# A nanobody against an Sm-like protein

The target was a putative snRNP Sm-like protein from Marine Group I.

Target sequence: MSDEITVELLKHINKSILVKLKNLKTINGILINFDPQMNLILDKVDDVTDKDKKIDLGKVVLRGDNILTVSLSSK

Starting nanobody (VHH): EVQLVESGGGLVQPGGSLTLSCAASGFTSSSRISAWYRQAPGKKRELVAYIMNEDFAGYMKSVKGRFTISRDNAKNSVYLQMNSLRAEDTAVYYCAAIWDEDDELYWGQGTLVTVSS

Modelled complex:
Amino acid sequence: MSDEITVELLKHINKSILVKLKNLKTINGILINFDPQMNLILDKVDDVTDKDKKIDLGKVVLRGDNILTVSLSSK
Amino acid sequence: EVQLVESGGGLVQPGGSLTLSCAASGFTSSSRISAWYRQAPGKKRELVAYIMNEDFAGYMKSVKGRFTISRDNAKNSVYLQMNSLRAEDTAVYYCAAIWDEDDELYWGQGTLVTVSS
């Protein structure tokens, strides 16, 4: 895992992040924890693939293998 | 003005142990997150372990069970206990930390750990 990715994940603990999965679903949630293999624990997760139809998923454990992209706000 | 200073690196035989220390100055509060990274020759710098204000710590898979990150908030210090060292652990180890006062990750200058017979 490159240090650039882990640095940004460390900065975003307890902040909202947007994750696109390999199945093309998009979720939004609060980053609670991660490991260096990009396994994530998220809370207050919504499936926001369809912006008009948000689905509350609650707390989610994501395997790093299923992640396509993570959108991290620097501002 | 913020400084992170690592210490405790050195030469050690395989199977040996070392404790790395990182002392912070410049902020009066404890860091929100502290971490250790390492960079072996010719490789990218990688996260080894991190610890949050709470009891949460994370470790890279190859060091889990051998390394322990801990912190002493009264001394503004974070530690990495390294046991059962292997040649593959040879690297410069960097302390890193984030405080609530800003979103920047601060870095130390690094301390060299060499594991060799």
């Amino acid at each position: 895992m490159s240090d650039e990715i882990t640095v940004e994940l460390l900065k975003h603990i307890n902040k909202s992040i947007l994750v696109k999965l390999k199945n093309l679903k998009t979720i939004n949630g609060i980053l609670i924890n991660f490991d260096p293999q990009m396994n994530l624990i998220l809370d207050k997760v919504d499936d926001v693939t369809d912006k008009d139809k948000k689905i509350d998923l609650g707390k989610v454990v994501l395997r790093g293998d299923n992640i396509l992209t993570v959108s991290l706000s620097s501002k | 003005e913020v400084q992170l200073v690592e210490s405790g690196g050195g030469l050690v035989q395989p199977g040996g142990s070392l404790t790395l220390s990182c002392a912070a100055s410049g902020f009066t509060s404890s860091s929100r997150i502290s971490a250790w990274y390492r960079q072996a020759p010719g490789k990218k710098r990688e996260l080894v372990a991190y610890i949050m204000n709470e009891d949460f710590a994370g470790y890279m898979k190859s060091v889990k069970g051998r390394f322990t990150i801990s912190r002493d908030n009264a001394k503004n210090s974070v530690y990495l206990q390294m046991n059962s060292l292997r040649a593959e652990d040879t690297a410069v180890y960097y302390c890193a930390a984030i405080w609530d006062e800003d979103d920047e990750l601060y870095w130390g200058q690094g301390t060299l750990v060499t594991v060799s017979s």

The starting design had no well-defined position on the target. All structures and binding effects described here were computed, and none was measured. Residues are numbered sequentially along each chain, without an antibody numbering scheme. Each round made replacements in the working design, the best nanobody so far, and was compared with it.

## Round 1: I33Y

I33Y, in CDR1, lowered predicted affinity. Neither the isoleucine nor the larger tyrosine gave a reliable pose, so contacts could not explain the result.

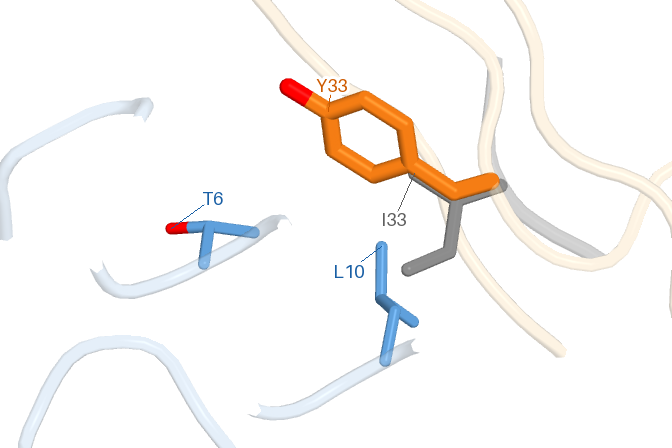
I33Y near target T6 and L10, with the old binder overlaid on the new pose (old side chain gray, new orange, target residues blue). Here and below, any dashes link polar atoms that lie close in one sampled model; only those that persist from model to model count as bonds in the text.

## Round 2: M52S

With M52S in CDR2, predicted affinity rose, and the variant became the working design. The nanobody now took a definite position, with S52 just grazing target I13. Since serine contributed so little contact, removing methionine's bulk may have let neighboring residues settle against the target.

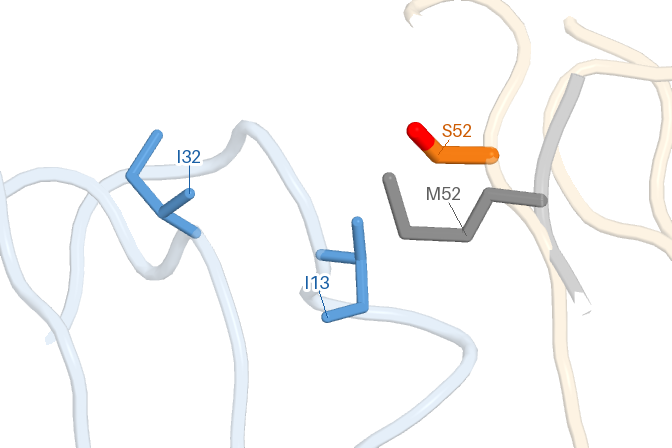
M52S beside target I13 and I32.

## Round 3: I33F

Predicted affinity fell sharply with I33F. The isoleucine had rested against target I13, and with phenylalanine the pose became uncertain. A rigid ring may have been hard to accommodate among these neighbors.

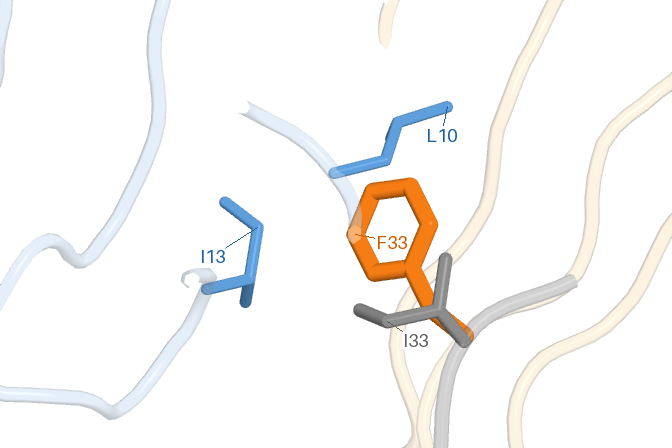
I33F with target L10 and I13.

## Round 4: R32W

The CDR1 replacement R32W made predicted affinity fall. Arginine had hydrogen-bonded to the backbone of target K11 and I13, despite the nearby positive charge of target K15. Tryptophan left no dependable pose, suggesting that a flexible hydrogen-bond donor mattered more than relief from repulsion.

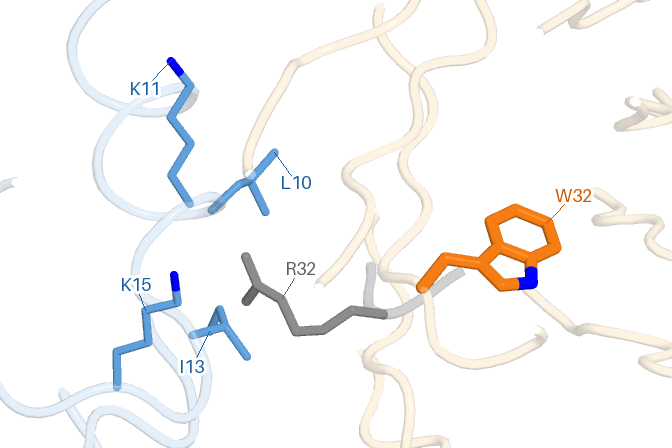
R32W overlaid on the earlier pose, with target L10, K11, I13 and K15.

## Round 5: R32L/L105M

Under R32L/L105M, predicted affinity fell. Leucine could not supply the side-chain hydrogen bonds of binder R32, while methionine replaced a CDR3 leucine that had lain against target V7. The complex became ill-defined, and the two effects could not be separated.

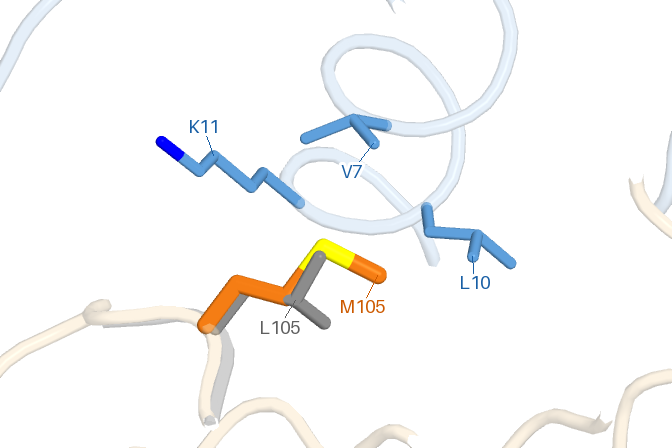
L105M overlaid on the earlier pose, with target V7, L10 and K11.

## Round 6: N53R

N53R, in CDR2, left predicted affinity about level and was not kept. Asparagine had only brushed target N14, and arginine found no lasting partner, so little was lost or gained.

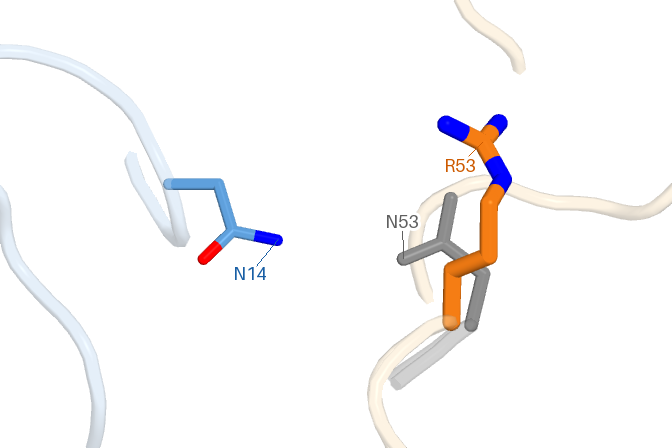
N53R near target N14.

## Round 7: I33F/Y59F

The pair I33F/Y59F brought a fall in predicted affinity. Binder I33 had packed against target I13, and CDR2 residue Y59 had lightly touched target P36; afterward the nanobody could not be placed reliably. I33F had already been harmful alone, but the effect of removing the tyrosine hydroxyl remained unclear.

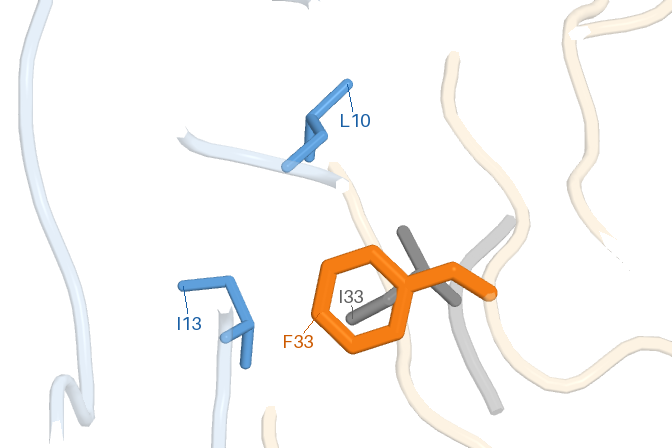
I33F beside target L10 and I13.

## Round 8: A35F

A35F, in CDR1, sent predicted affinity steeply down. Alanine had just reached target L10, and phenylalanine gave no settled pose. That light contact apparently did not mean there was room for a ring.

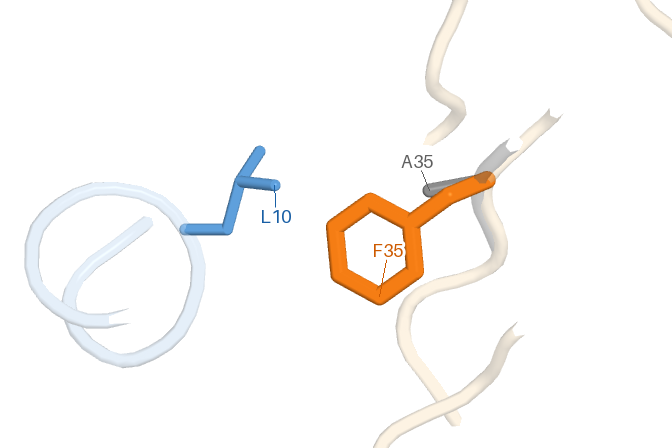
A35F near target L10.

## Round 9: A35V/Y50F

Predicted affinity fell with A35V/Y50F. In CDR2, Y50 had packed against target L10, I13 and F34 while hydrogen-bonding to target N33 and the F34 backbone. Phenylalanine lacked its hydroxyl, and valine added bulk near target L10. Either could have caused the accompanying loss of a clear pose.

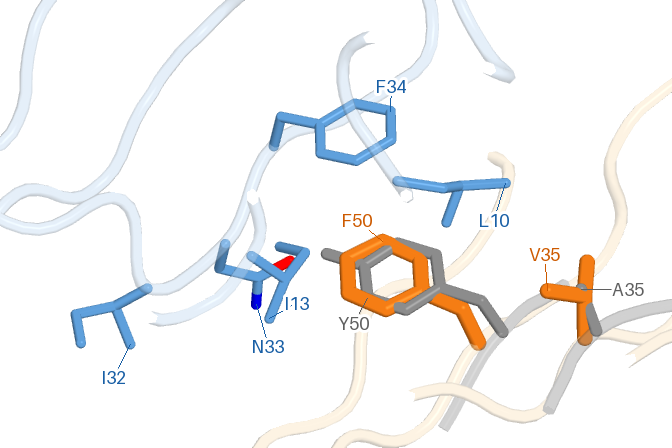
A35V/Y50F with target L10, I13, I32, N33 and F34.

## Round 10: R32D/Y50F

R32D/Y50F lowered predicted affinity. Aspartate might have complemented target K15, but it could not donate arginine's hydrogen bonds to the target backbone. The hydroxyl of binder Y50 was also gone, and no reliable pose remained to show which loss mattered.

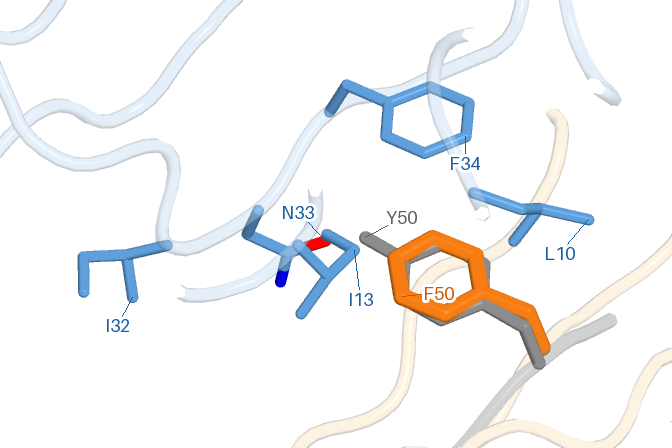
Y50F with target L10, I13, I32, N33 and F34.

## Round 11: I33V/L105M

Predicted affinity rose with I33V/L105M, and both replacements entered the working design. V33 kept the packing against target I13, M105 kept that against target V7, and each now also engaged target L10. A smaller branched residue and a flexible methionine seemed to fit this hydrophobic helix face better, though neither was tested alone.

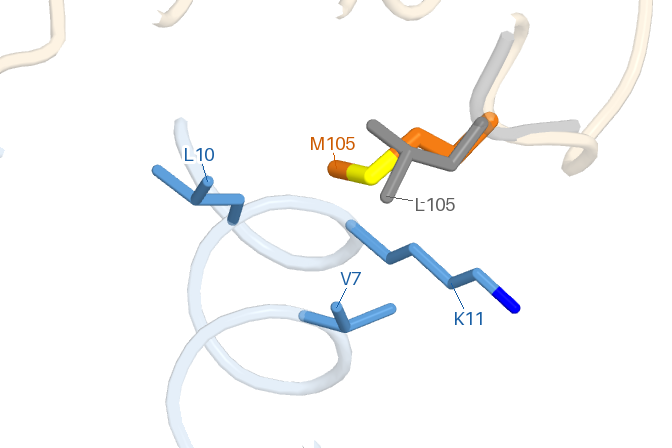
L105M beside target V7, L10 and K11.

## Round 12: V33A/D103H

V33A/D103H produced a large fall in predicted affinity. Alanine trimmed the side chain that had met target L10 and I13, and histidine replaced a CDR3 aspartate that had formed a salt bridge with target K15. The pose became uncertain, and either change could have contributed.

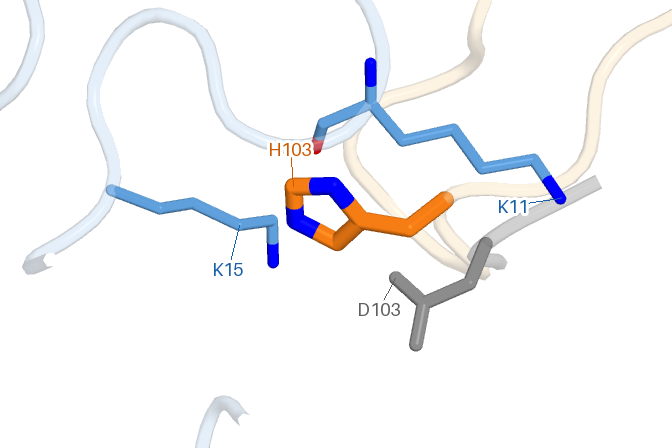
D103H overlaid on the earlier pose, with target K11 and K15.

## Round 13: N53I

After N53I, predicted affinity was essentially unchanged, and asparagine stayed. In the working design it now hydrogen-bonded to target N14, which isoleucine merely grazed. The bond appeared to be worth little, perhaps because water could substitute for it.

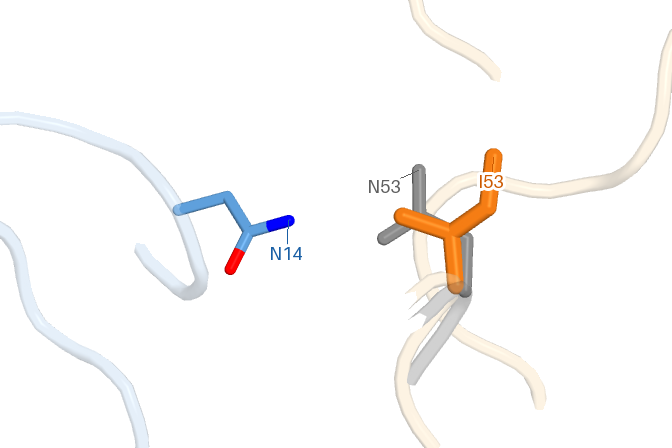
N53I near target N14.

## Round 14: Y50W

Predicted affinity held steady with Y50W, which was not adopted. Tryptophan preserved packing against target L10, I13, N33 and F34 but lost the hydrogen bonds to N33 and the F34 backbone. Either the broader ring compensated, or those bonds were dispensable.

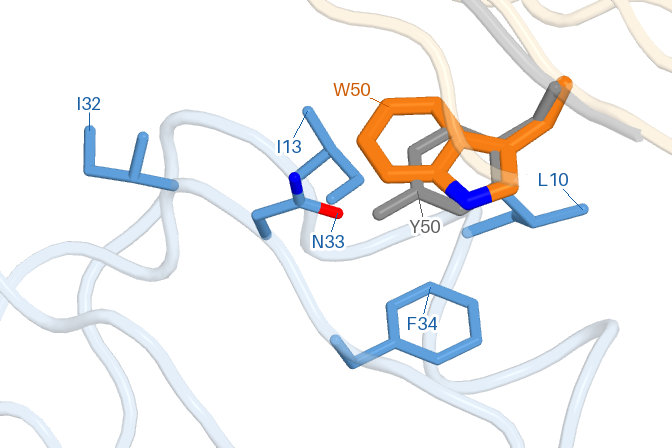
Y50W with target L10, I13, I32, N33 and F34.

## Round 15: V33F/Y50N

With V33F/Y50N, predicted affinity fell. Binder F33 still packed against target L10 and I13, whereas N50 kept tyrosine's hydrogen bonds but lost its packing. Elsewhere, binder Y37 traded a hydrogen bond to the target V7 backbone for contact with target D3, binder L47 met target P36, and binder F56 gained a backbone hydrogen bond to target N33. Together with round 14, this suggested that the ring at position 50 mattered more than its hydrogen bonds, although V33F may have shared the blame.

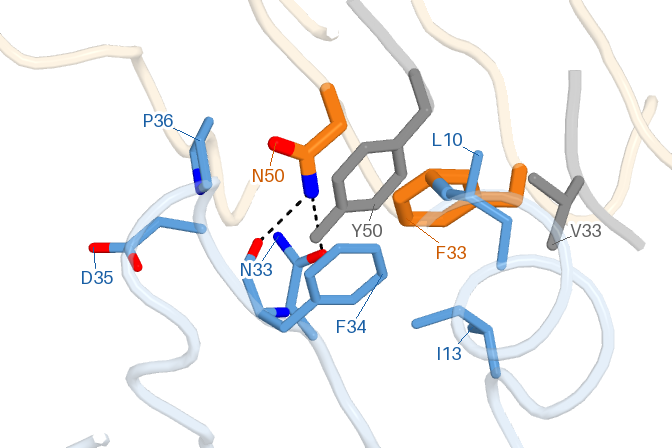
V33F/Y50N with target L10, I13 and N33 through P36.

## Round 16: F56R

The CDR2 replacement F56R made no appreciable difference to predicted affinity and was set aside. Both side chains lay against target I32, where arginine's hydrocarbon stem probably stood in for the ring.

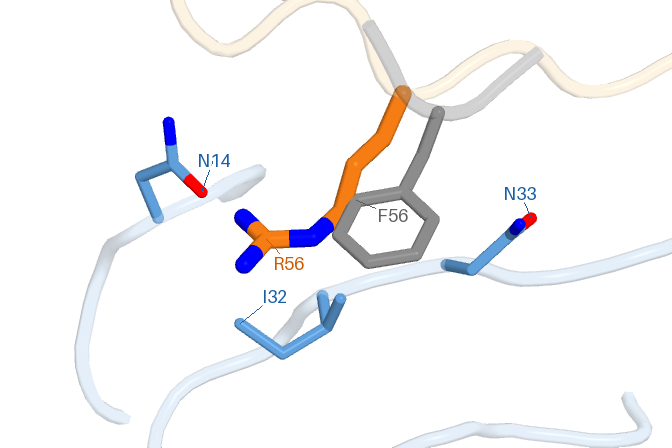
F56R beside target N14, I32 and N33.

## Round 17: R32K

R32K left predicted affinity about where it was, so arginine remained. Lysine kept the hydrogen bond to the target K11 backbone, lost that to I13, and still sat near the like charge of target K15. Binder Y37 again exchanged its bond to target V7 for packing against D3. A long, positively charged donor seemed sufficient here.

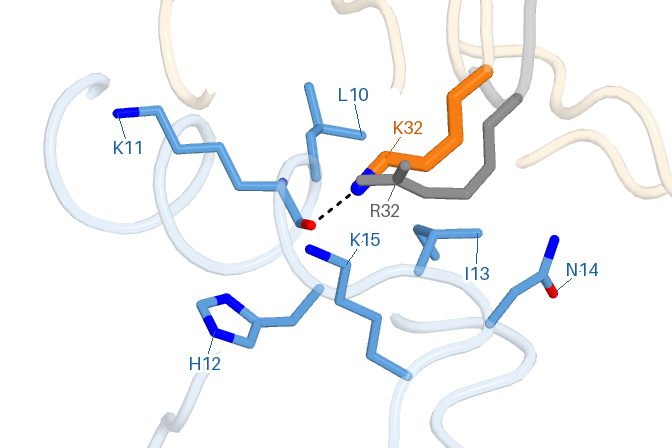
R32K with target L10 through K15.

## Round 18: A57T/D103N

A57T/D103N raised predicted affinity, and both replacements were carried forward. In CDR2, alanine's faint contact with target N33 became a backbone hydrogen bond from T57; threonine's preference for extended conformations may have helped align the chain. N103 gave up the salt bridge and only skimmed target K11 and K15, while binder Y37 lost its bond to the target V7 backbone. The salt bridge was thus expendable in this combination, but neither replacement could be credited alone.

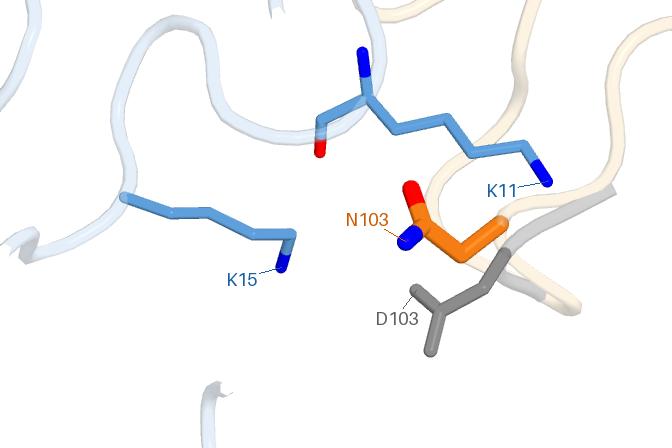
D103N near target K11 and K15.

## Round 19: G58N

Predicted affinity rose with G58N, in CDR2, and the replacement was kept. Glycine had scarcely reached target N33. Asparagine hydrogen-bonded to that residue and the target F34 backbone, and packed against target F34 and D35. Adding an amide at this partly polar surface apparently outweighed the loss of packing between binder R32 and target K15.

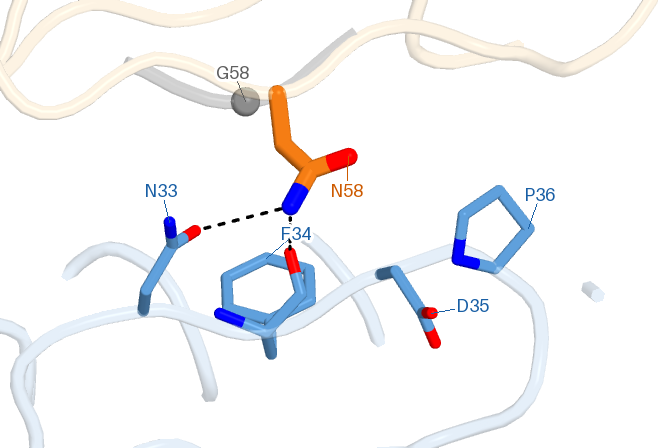
G58N with target N33, F34, D35 and P36.

## The resulting design

The best design carried I33V/M52S/A57T/G58N/D103N/L105M. Its predicted affinity was far above that of the start, and its interface was modelled with moderate confidence.

Final sequence: EVQLVESGGGLVQPGGSLTLSCAASGFTSSSRVSAWYRQAPGKKRELVAYISNEDFTNYMKSVKGRFTISRDNAKNSVYLQMNSLRAEDTAVYYCAAIWDEDNEMYWGQGTLVTVSS

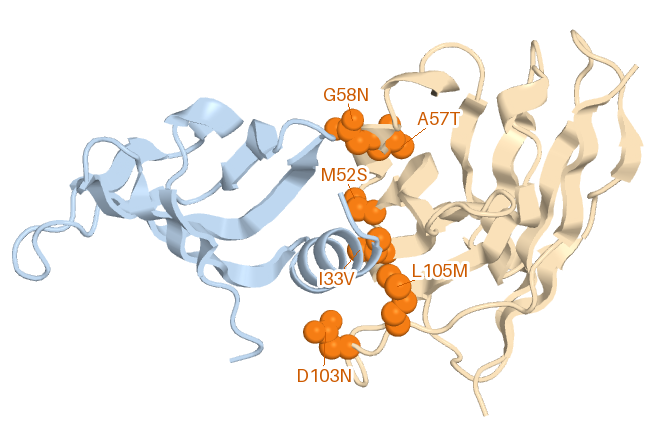
The final complex, with the target pale blue, the binder pale orange and the side chains that differ from the start as orange spheres.

## What this target wants from a binder

The predictions favored hydrophobic cover for target V7, L10 and I13, supplied by binder V33 and M105 together and an aromatic ring at position 50. Beside this patch, they favored hydrogen bonds to target N33 and F34, most clearly from asparagine at binder position 58, with the T57 backbone also taking part. Binder position 52 did better with a small serine, and position 32 with arginine or lysine reaching the target backbone.

Binder Y37, R45, L47 and I98 also contacted the target helix, R45 through a salt bridge with target D3, but were never varied. Positions 53 and 56 tolerated the replacements tried, and neutral N103 served alongside T57. The predictions disfavored aromatic rings at binder positions 33 and 35, and every variant that gave up the long basic side chain at 32 or the ring at 50, although several of those changes were tried only in pairs.